Side-chain recognition at the surface of a Paenibacillus transglycosylase domain

A surface that mixes opposite charges, small polar groups and aromatic rings poses a difficult chemical problem. A partner must cover the rings while replacing the hydrogen bonds that polar groups give up when water is displaced. The transglycosylase SLT domain-containing protein of Paenibacillus presented such a surface to a helical minibinder of 70 residues. All structures, and all gains, losses and unchanged outcomes described here, were estimated by computation rather than measured.

Target sequence: MLGKLKSPGDAGAYTNYYKTTKAAKANPKNYAVASAAIASALKNSGKPAEWQKPLEELVARESSYNPNAKNPKSSASGLFQFLDGTRANYGGRKVDWNDPYQQAVNGIQYVVDRYGDPYKALKFWDKNKWY

Starting binder sequence: QENEEEREEELRELIIYLEHLIDKLIDSIEIFIEEVKKGSSPEKIIRLIREIIALIREIIKVIKAIIKVL

Predicted complex (target, then binder):
């Protein structure tokens, strides 16, 4: 069951979760995998469960939920489109970068480090079209 | 003979990506400075500086790609 539309003060955090709906419809299997990975990563990292929706939207914008997404013009890959150097910084060879769960654990840590929370990451993305 | 239109389009895409990386680098440096001022943990500070280094390395890679197109 979906809750009420958030207040106008939360508008940036909710209001344009437009990529979640579109990307999930386009590939429901990828969405199910990414959504489960995010949920598990939030739980195991002790982060608020309500971060689920903004993280799903961020991942939709970055990779359309494809854990194997690769950008042919850069080193960006995976759910969170990490560069080679970013993967090296967030665990490197100790992380299985083919595993959506491990991608999500490190993606959440990156969001926390850089923005504090995924609502701020989306707000930044809305302005800059990257994160 | 090279396809000049394809070469020009590849060059434009690389320049746009380079501009994107430079903007991200500037923002990353500002975040790093702010987190140092806040007294953030050494682990977080190290991850932030390493991300700056990662962006610089990606920028160099893109510049090398631009040179190859020219």
């Amino acid at each position: 069951m979906l809750g009420k539309l958030k207040s106008p003060g939360d508008a940036g955090a909710y209001t344009n979760y437009y990529k979640t709906t579109k990307a999930a419809k386009a590939n429901p299997k990828n969405y199910a995998v990414a959504s489960a990975a995010i949920a598990s990563a939030l739980k195991n990292s002790g982060k608020p469960a309500e971060w689920q929706k903004p993280l799903e939207e961020l991942v939709a914008r970055e990779s359309s939920y494809n854990p194997n997404a690769k950008n042919p013009k850069s080193s960006a890959s995976g759910l969170f489109q990490f560069l080679d150097g970013t993967r090296a910084n967030y665990g490197g060879r100790k992380v299985d970068w083919n595993d959506p769960y491990q991608q999500a654990v490190n993606g959440i840590q990156y969001v926390v480090d850089r923005y504090g929370d995924p609502y701020k990451a989306l707000k930044f993305w809305d302005k800059n079209k990257w994160y | 003979q090279e396809n000049e239109e394809e070469r020009e389009e590849e060059l434009r895409e690389l320049i746009i990506y380079l501009e994107h990386l430079i903007d991200k680098l500037i923002d990353s440096i500002e975040i790093f400075i702010e987190e140092v001022k806040k007294g953030s943990s050494p682990e977080k500070i190290i991850r932030l500086i390493r991300e700056i280094i990662a962006l610089i390395r990606e920028i160099i890679k893109v510049i090398k790609a631009i040179i190859k197109v020219l």

In the starting model, the binder's first helix ran from target Lys73 and Ser74 past Trp130 and Tyr131 to Arg114. Its second helix lay against target Asp113, Tyr90, Asn89 and Thr86 and reached Leu83 and Ser75. Every change was made in the binder, and each mutant was built from and compared with the best design so far, called the template.

1. K24R/E58K altered both helices. Binder Lys24 had hydrogen-bonded to target Tyr110 and the Tyr131 backbone and lain against Arg114 and Trp130, while binder Glu58 had hydrogen-bonded to target Ser75. The mutant was predicted to impair binding severely and could not be placed reliably on the target. Lysine cannot accept hydrogen bonds as glutamate does, and arginine may have fitted poorly at position 24, but the effects could not be separated.

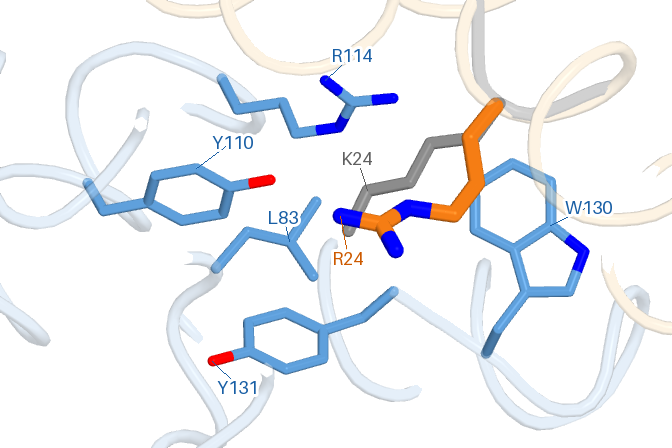
K24R, overlaid on the template's pose near target Tyr110, Arg114, Trp130 and Tyr131, with the old side chain gray, the new one orange and target residues blue. Each close-up shows one of several predicted models, with close polar atoms joined by dashes; the text follows the consensus of the predictions, so the two can differ.

2. In Y17H/E58K, the binder exchanged a tyrosine that rested on target Ser74 and the glutamate that engaged target Ser75. Binding was predicted to diminish sharply, and no dependable pose emerged. Recurrence of the same charge reversal cast suspicion on Lys58, although the histidine may have contributed.

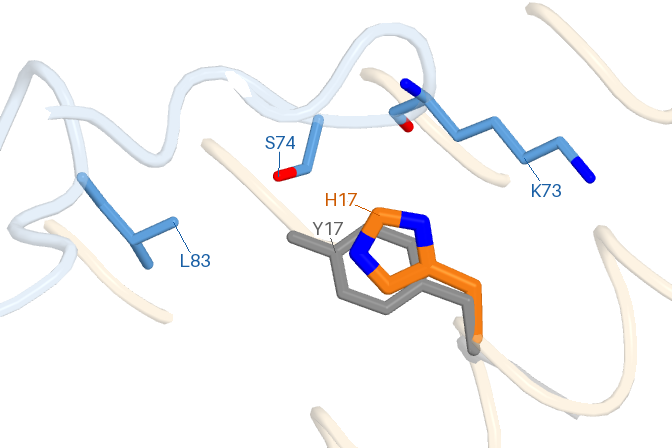
Y17H, overlaid on the template's pose beside target Lys73, Ser74 and Leu83.

3. R50S/E51Y changed neighbors in the second helix. Binder Arg50 had packed against target Asn89, and binder Glu51 had hydrogen-bonded to target Thr86 and touched Tyr110. The pair was predicted to impair binding greatly, leaving the binder's position uncertain. A bulky neutral ring was plausibly a poor substitute for a carboxylate among these polar groups.

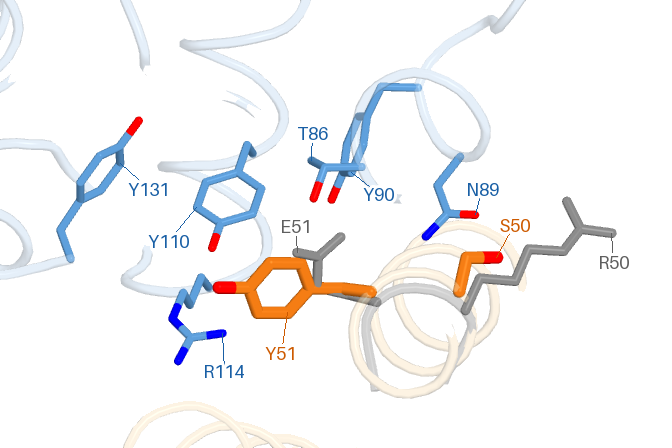
R50S/E51Y, overlaid on the template's pose near target Thr86, Asn89, Tyr90 and Tyr110.

4. L48H/R50A replaced binder Leu48, which lay against target Asp113, and binder Arg50, which lay against target Asn89. This mutant was predicted to improve binding and became the template. His48 only grazed the aspartate, whereas Ala50 packed on the asparagine and hydrogen-bonded to it through its own backbone. Binder Glu51 gained contact with target Tyr90, although binder Lys44 lost touch with target Asp113. Alanine's strong helix preference may have helped, as may removing a hydrophobic group from beside a charge.

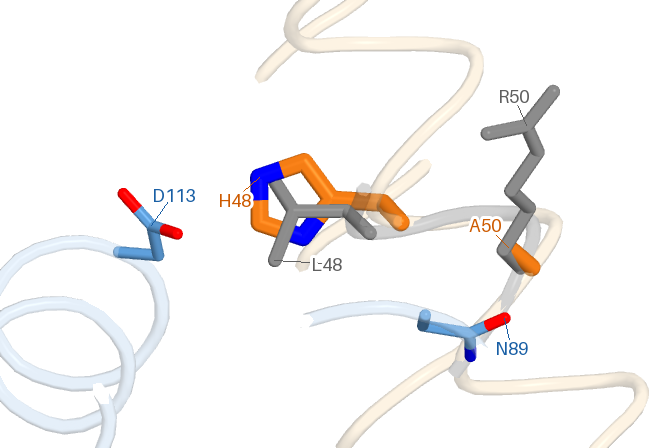
L48H/R50A with target Asn89 and Asp113.

5. Y17R/D23F/E51K involved binder residues that touched target Ser74, Trp130 and Thr86, respectively; in the new template, Glu51 also hydrogen-bonded to target Asn89. The changes were predicted to diminish binding drastically, and the models gave no trustworthy arrangement. Each made the binder more positive, a likely liability opposite target Lys73 and Arg114, and the hydrogen-bond acceptor at position 51 was gone.

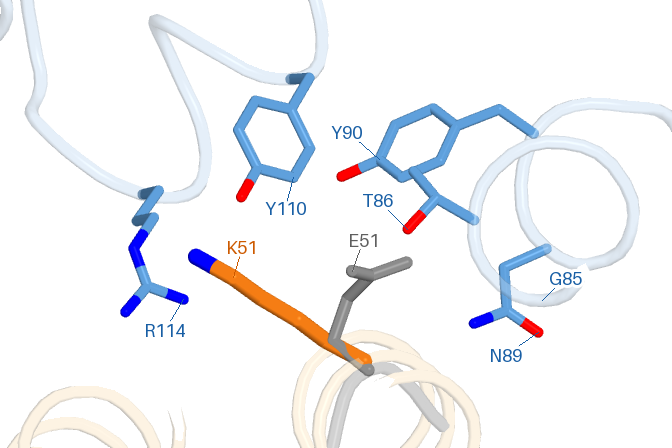
E51K, overlaid on the template's pose among target Thr86, Asn89, Tyr90 and Tyr110.

6. D27F/E51Q neutralized two binder acids: Asp27, which formed a salt bridge with target Arg114, and Glu51, which bonded to target Thr86 and Asn89. The mutant was predicted to impair binding substantially. Phe27 packed among target Arg114, Tyr115, Phe124 and Trp130, but Gln51 retained only Thr86 as a partner, and binder Lys24 lost its bond to target Tyr110. Glutamine has nearly the shape of glutamate, so its reduced contacts suggested that the charged group mattered.

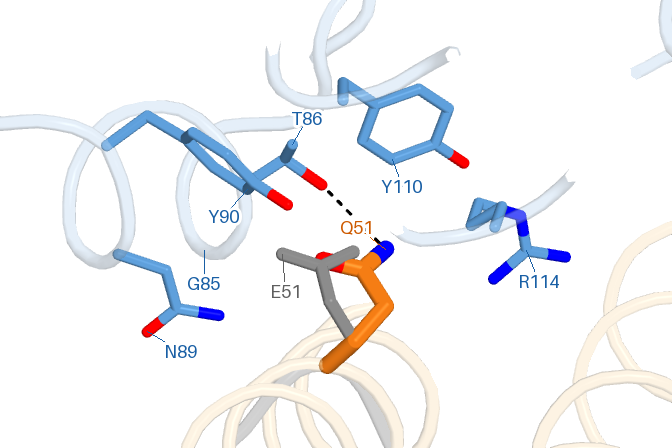
E51Q near target Thr86, Asn89, Tyr90 and Tyr110.

7. L21Y/A50L enlarged binder Leu21, which scarcely reached target Leu83, and binder Ala50, which sat against target Asn89. Together they were predicted to diminish binding. Tyr21 hydrogen-bonded to target Ser74 and packed on Leu83, and Leu50 kept the alanine's contacts. Binder Glu51, however, lost its bond to target Asn89 and its contact with Tyr90. The added bulk may have shifted the helix, trading established interactions for less useful ones.

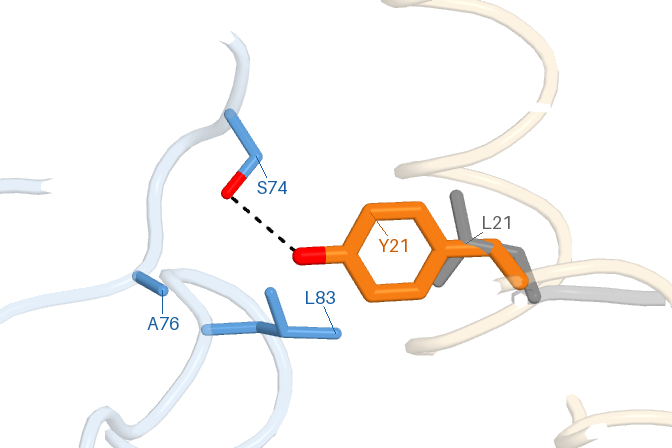
L21Y beside target Ser74, Ala76 and Leu83.

8. H20K/K24R changed two binder residues lying on target Trp130, of which Lys24 also engaged target Tyr110, Arg114 and Tyr131. The mutant was predicted to impair binding. Lys20 found no lasting partner. Arg24 kept the tryptophan contact and the bond to the Tyr131 backbone but lost Tyr110 and Arg114, and binder Glu51 exchanged its bond to target Asn89 for one to Tyr110. The broad guanidinium group apparently could not reproduce the geometry of lysine's compact amine.

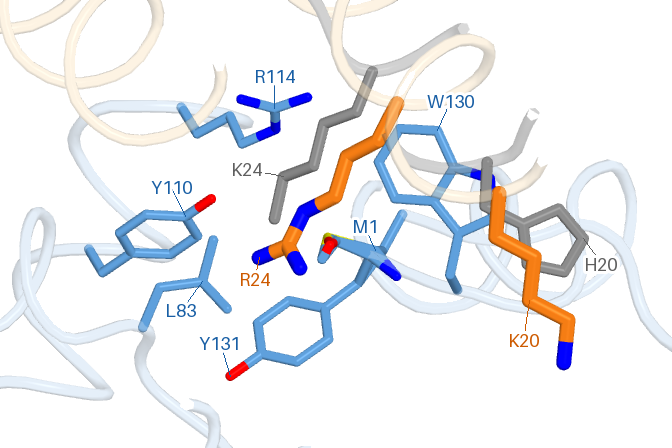
H20K/K24R near target Tyr110, Arg114, Trp130 and Tyr131.

9. L14M/S28D/E58K replaced a binder leucine against target Lys73, a serine hydrogen-bonded to target Arg114 and the glutamate at target Ser75. The combination was predicted to diminish binding steeply, and no convincing complex formed. Aspartate might have been expected to suit the arginine, but any benefit was hidden. Lys58, common to this mutant and mutants 1 and 2, remained the simplest explanation.

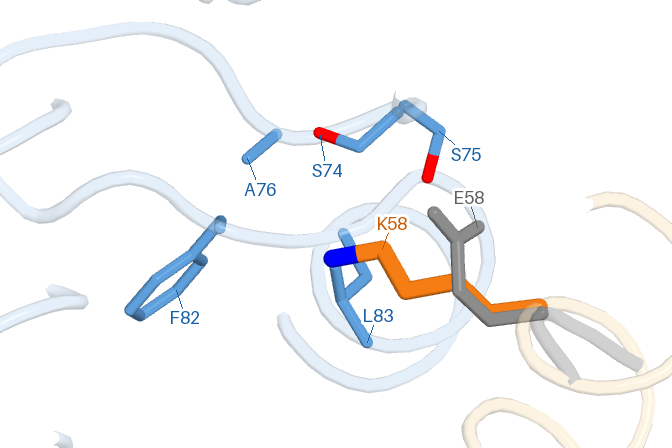
E58K, overlaid on the template's pose beside target Ser74, Ser75 and Leu83.

10. I31L/K44L placed leucines at binder Ile31, which packed on target Arg114, and binder Lys44, which now had no persistent partner. The pair was predicted to boost binding and was carried forward as the template. Leu31 kept the arginine contact, Leu44 packed on target Asp113, and binder Arg47 gained a hydrogen bond to target Tyr90. Leucine favors helices and can cover the carbon portions of charged side chains, which may explain the gain, though neither change was tested alone.

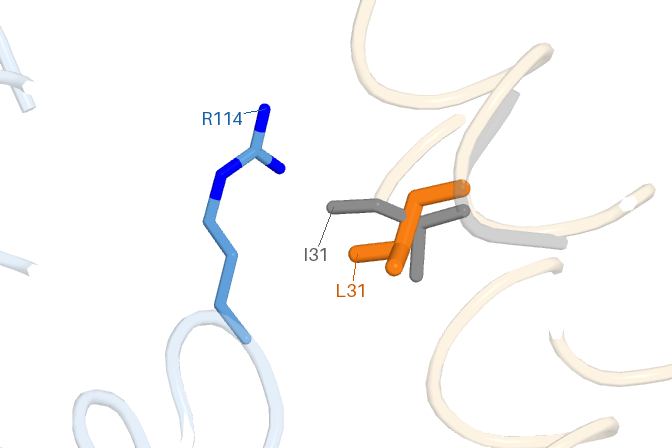
I31L against target Arg114.

11. Y17S/E51F substituted the binder tyrosine on target Ser74 and the glutamate bonded to target Thr86 and Asn89. These changes were predicted to impair binding profoundly, with no credible pose. Phenylalanine offered no side-chain hydrogen bonds, so the polar partners of position 51 probably went unsatisfied. The smaller serine may also have cost packing.

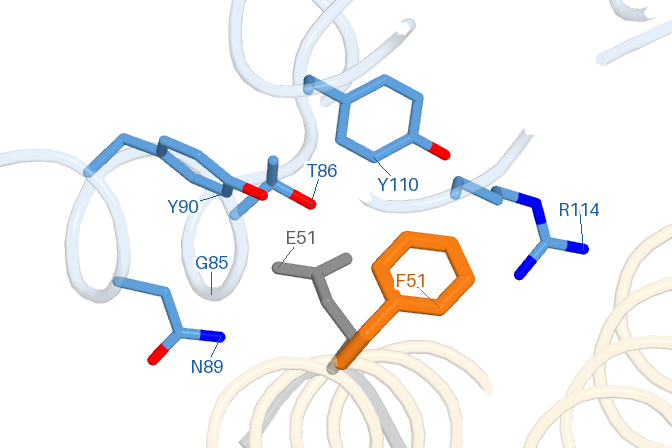
E51F near target Thr86, Asn89, Tyr90 and Tyr110.

12. E10W/H48K concerned binder Glu10, salt-bridged to target Lys73, and binder His48, which brushed target Asp113 and Arg114. Binding was predicted to diminish greatly. Trp10 packed on target Pro72 and Lys73, and Lys48 hydrogen-bonded to the Asp113 backbone, while binder Arg47 lost its bond to target Tyr90. The new contacts seemingly could not repay the lost ion pair or the positive charge brought near target Arg114.

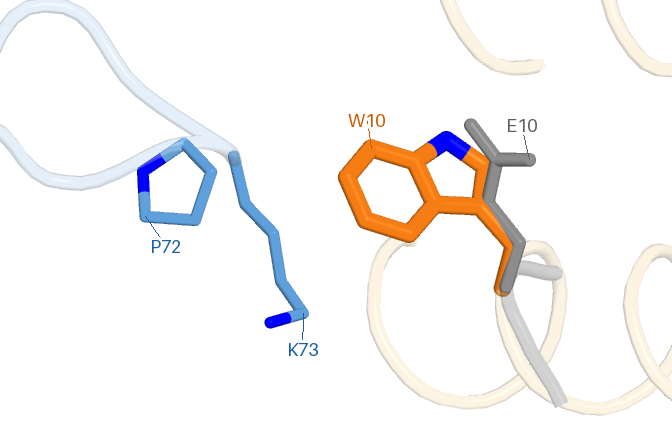
E10W beside target Pro72 and Lys73.

13. H20G/L55F exchanged the binder histidine on target Trp130 and a leucine at the fringe of target Leu83. The mutant was predicted to impair binding. Phe55 packed on that leucine, but Gly20 made no stable contact, and the hydrogen bonds from binder Lys24 to target Tyr110 and from binder Arg47 to target Tyr90 disappeared. Glycine may have loosened the helix, or the new ring may have crowded its neighbors.

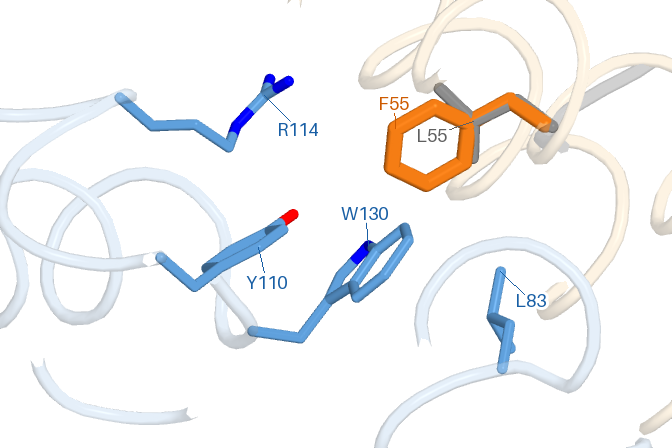
L55F near target Leu83, Tyr110, Arg114 and Trp130.

14. L14E/K24L/L44E altered binder Leu14, now marginally in contact with target Lys73; binder Lys24, bonded to target Tyr110 and Tyr131; and binder Leu44, against target Asp113. The set was predicted to diminish binding severely and yielded no reliable placement. Leucine could not supply the lysine's hydrogen bonds, and Glu44 would have put an acid beside an acid. Either could have been responsible.

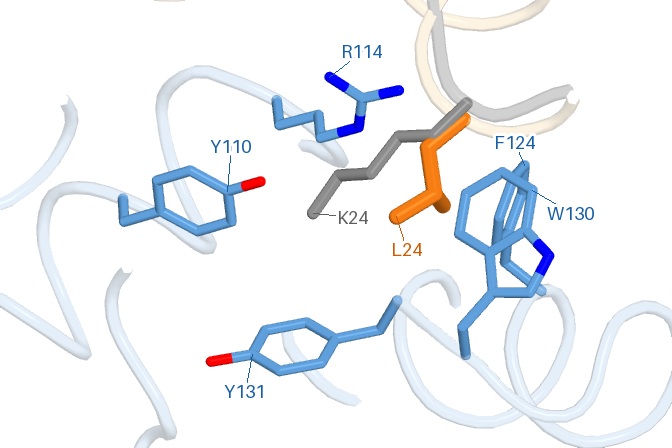
K24L, overlaid on the template's pose near target Tyr110, Arg114, Trp130 and Tyr131.

15. Y17I/H20K/V62T changed binder Tyr17 on target Ser74, binder His20 on target Trp130, and binder Val62, which lacked a regular partner. The mutant was predicted to improve binding and became the template. Ile17 packed on target Lys73, Lys20 only skimmed Trp130, and Thr62 made no lasting contact, while binder Glu51 now packed on target Tyr110. These modest shifts did not clearly explain the gain. The tolerance of Lys20 here did point toward Arg24 as the liability in mutant 8.

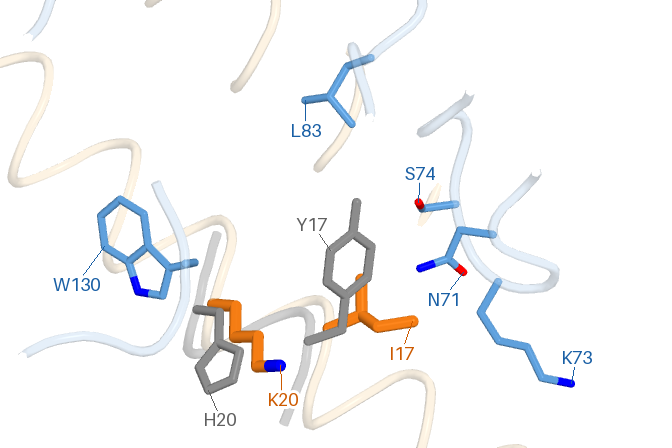
Y17I/H20K near target Lys73, Ser74 and Trp130.

16. D27F/I33V/E51Q revisited the binder acids paired with target Arg114 and with Thr86 and Asn89, and shortened binder Ile33, which had no steady target contact. The changes were predicted to diminish binding. Phe27 again lay among the target's aromatic rings, Gln51 held only target Thr86, and Val33 gained no partner. Binder Lys24 lost its bonds to target Tyr110 and Tyr131, suggesting that one or both acids had helped to position it.

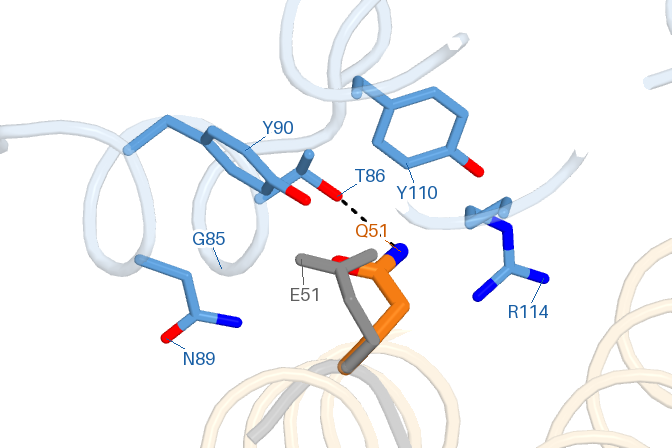
E51Q among target Thr86, Asn89, Tyr90 and Tyr110.

17. E51Q/L55D removed the binder's charge beside target Thr86, Asn89 and Tyr110 and introduced one a turn away, where Leu55 lightly touched target Leu83. This was predicted to impair binding strongly. Gln51 kept just its bond to Thr86, and Asp55 hardly reached Leu83. The relocated carboxylate was apparently no substitute for the original and probably paid a penalty for sitting near a hydrophobic side chain.

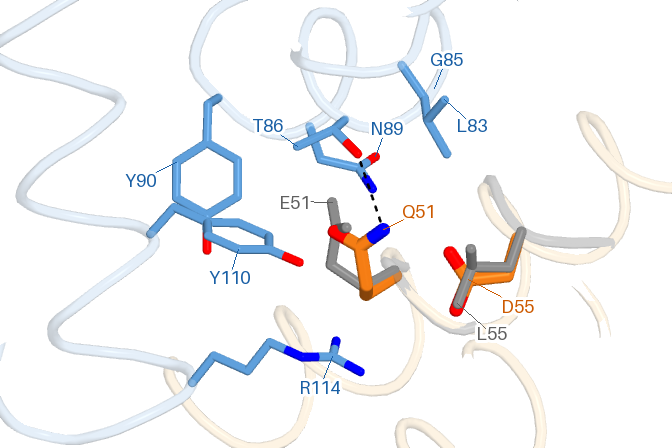
E51Q/L55D near target Leu83, Thr86, Asn89 and Tyr110.

18. E10Q/R47H changed binder Glu10, paired with target Lys73, and binder Arg47, which paired with target Asp113 and lay on Tyr90. Binding was predicted to diminish heavily. Gln10 had no consistent partner, and His47 made only glancing contact with target Asn89 and Tyr90. Loss of the salt bridges was the likely cause, since glutamine is neutral and histidine is both shorter than arginine and mostly uncharged.

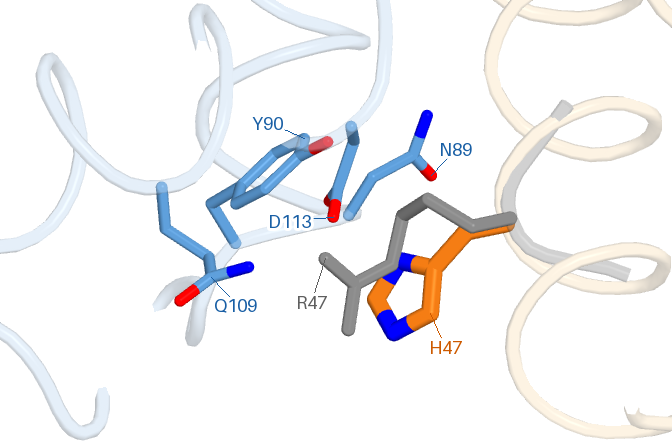
R47H near target Asn89, Tyr90, Gln109 and Asp113.

19. D27F/A50N replaced the binder aspartate paired with target Arg114 and the alanine against target Asn89. The mutant was predicted to leave binding essentially unchanged, and the template was retained. Phe27 packed on target Arg114, Tyr115, Phe124 and Trp130, and Asn50 hydrogen-bonded to Asn89. Aromatic packing may have offset the lost salt bridge. That implicated Gln51 in mutants 6 and 16, although Asn50 could have masked a cost here.

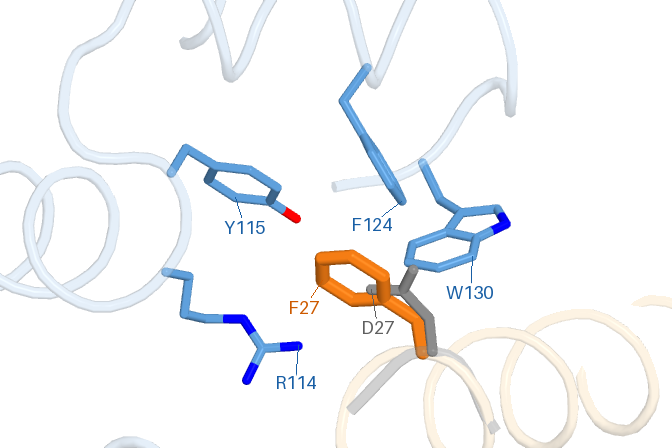
D27F among target Arg114, Tyr115, Phe124 and Trp130.

The best design was mutant 15, which carried Y17I/H20K/I31L/K44L/L48H/R50A/V62T. Its changes were predicted to boost binding greatly over the starting design, and its interface was modelled with confidence.

Final binder sequence: QENEEEREEELRELIIILEKLIDKLIDSIELFIEEVKKGSSPELIIRHIAEIIALIREIIKTIKAIIKVL

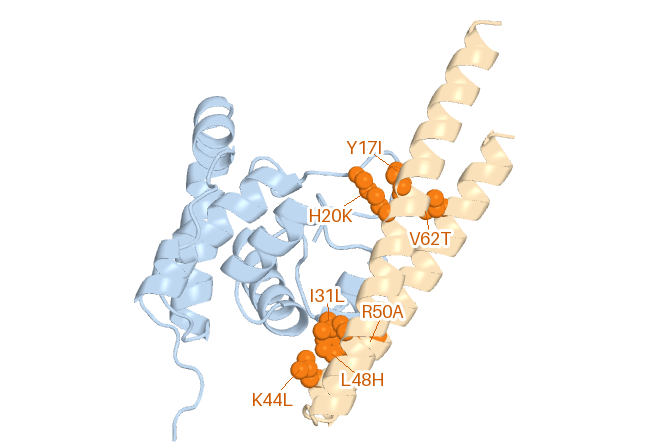
The final complex, with the target pale blue, the binder pale orange and the side chains that differ from the start shown as orange spheres.

The predictions favored a binder that kept its polar anchors. These were a carboxylate at position 51 for target Thr86 and Asn89, another at 58 for target Ser75, and a lysine at 24 for target Tyr110, Trp130 and Tyr131. They also favored glutamate at 10 opposite target Lys73 and arginine at 47 opposite target Asp113. Every mutant that replaced one of these fared worse, most repeatedly at position 51, although other changes always came along. Binder Glu13 and Lys61, paired with target Lys73 and Asp84, and Ala54, on target Gly85, were never varied.

Around these anchors, the predictions favored aliphatic side chains at binder positions 17, 31 and 44, against target Lys73, Arg114 and Asp113, with histidine at 48 and alanine or possibly asparagine at 50. Position 27 accepted aspartate or, alongside Asn50, phenylalanine. They disfavored reversing or neutralizing the anchoring charges, substituting arginine for Lys24, and placing an acid at 44 or 55. New aromatic contacts at 10, 21 and 55 did not bring a predicted gain in mutants that lost existing hydrogen bonds or salt bridges.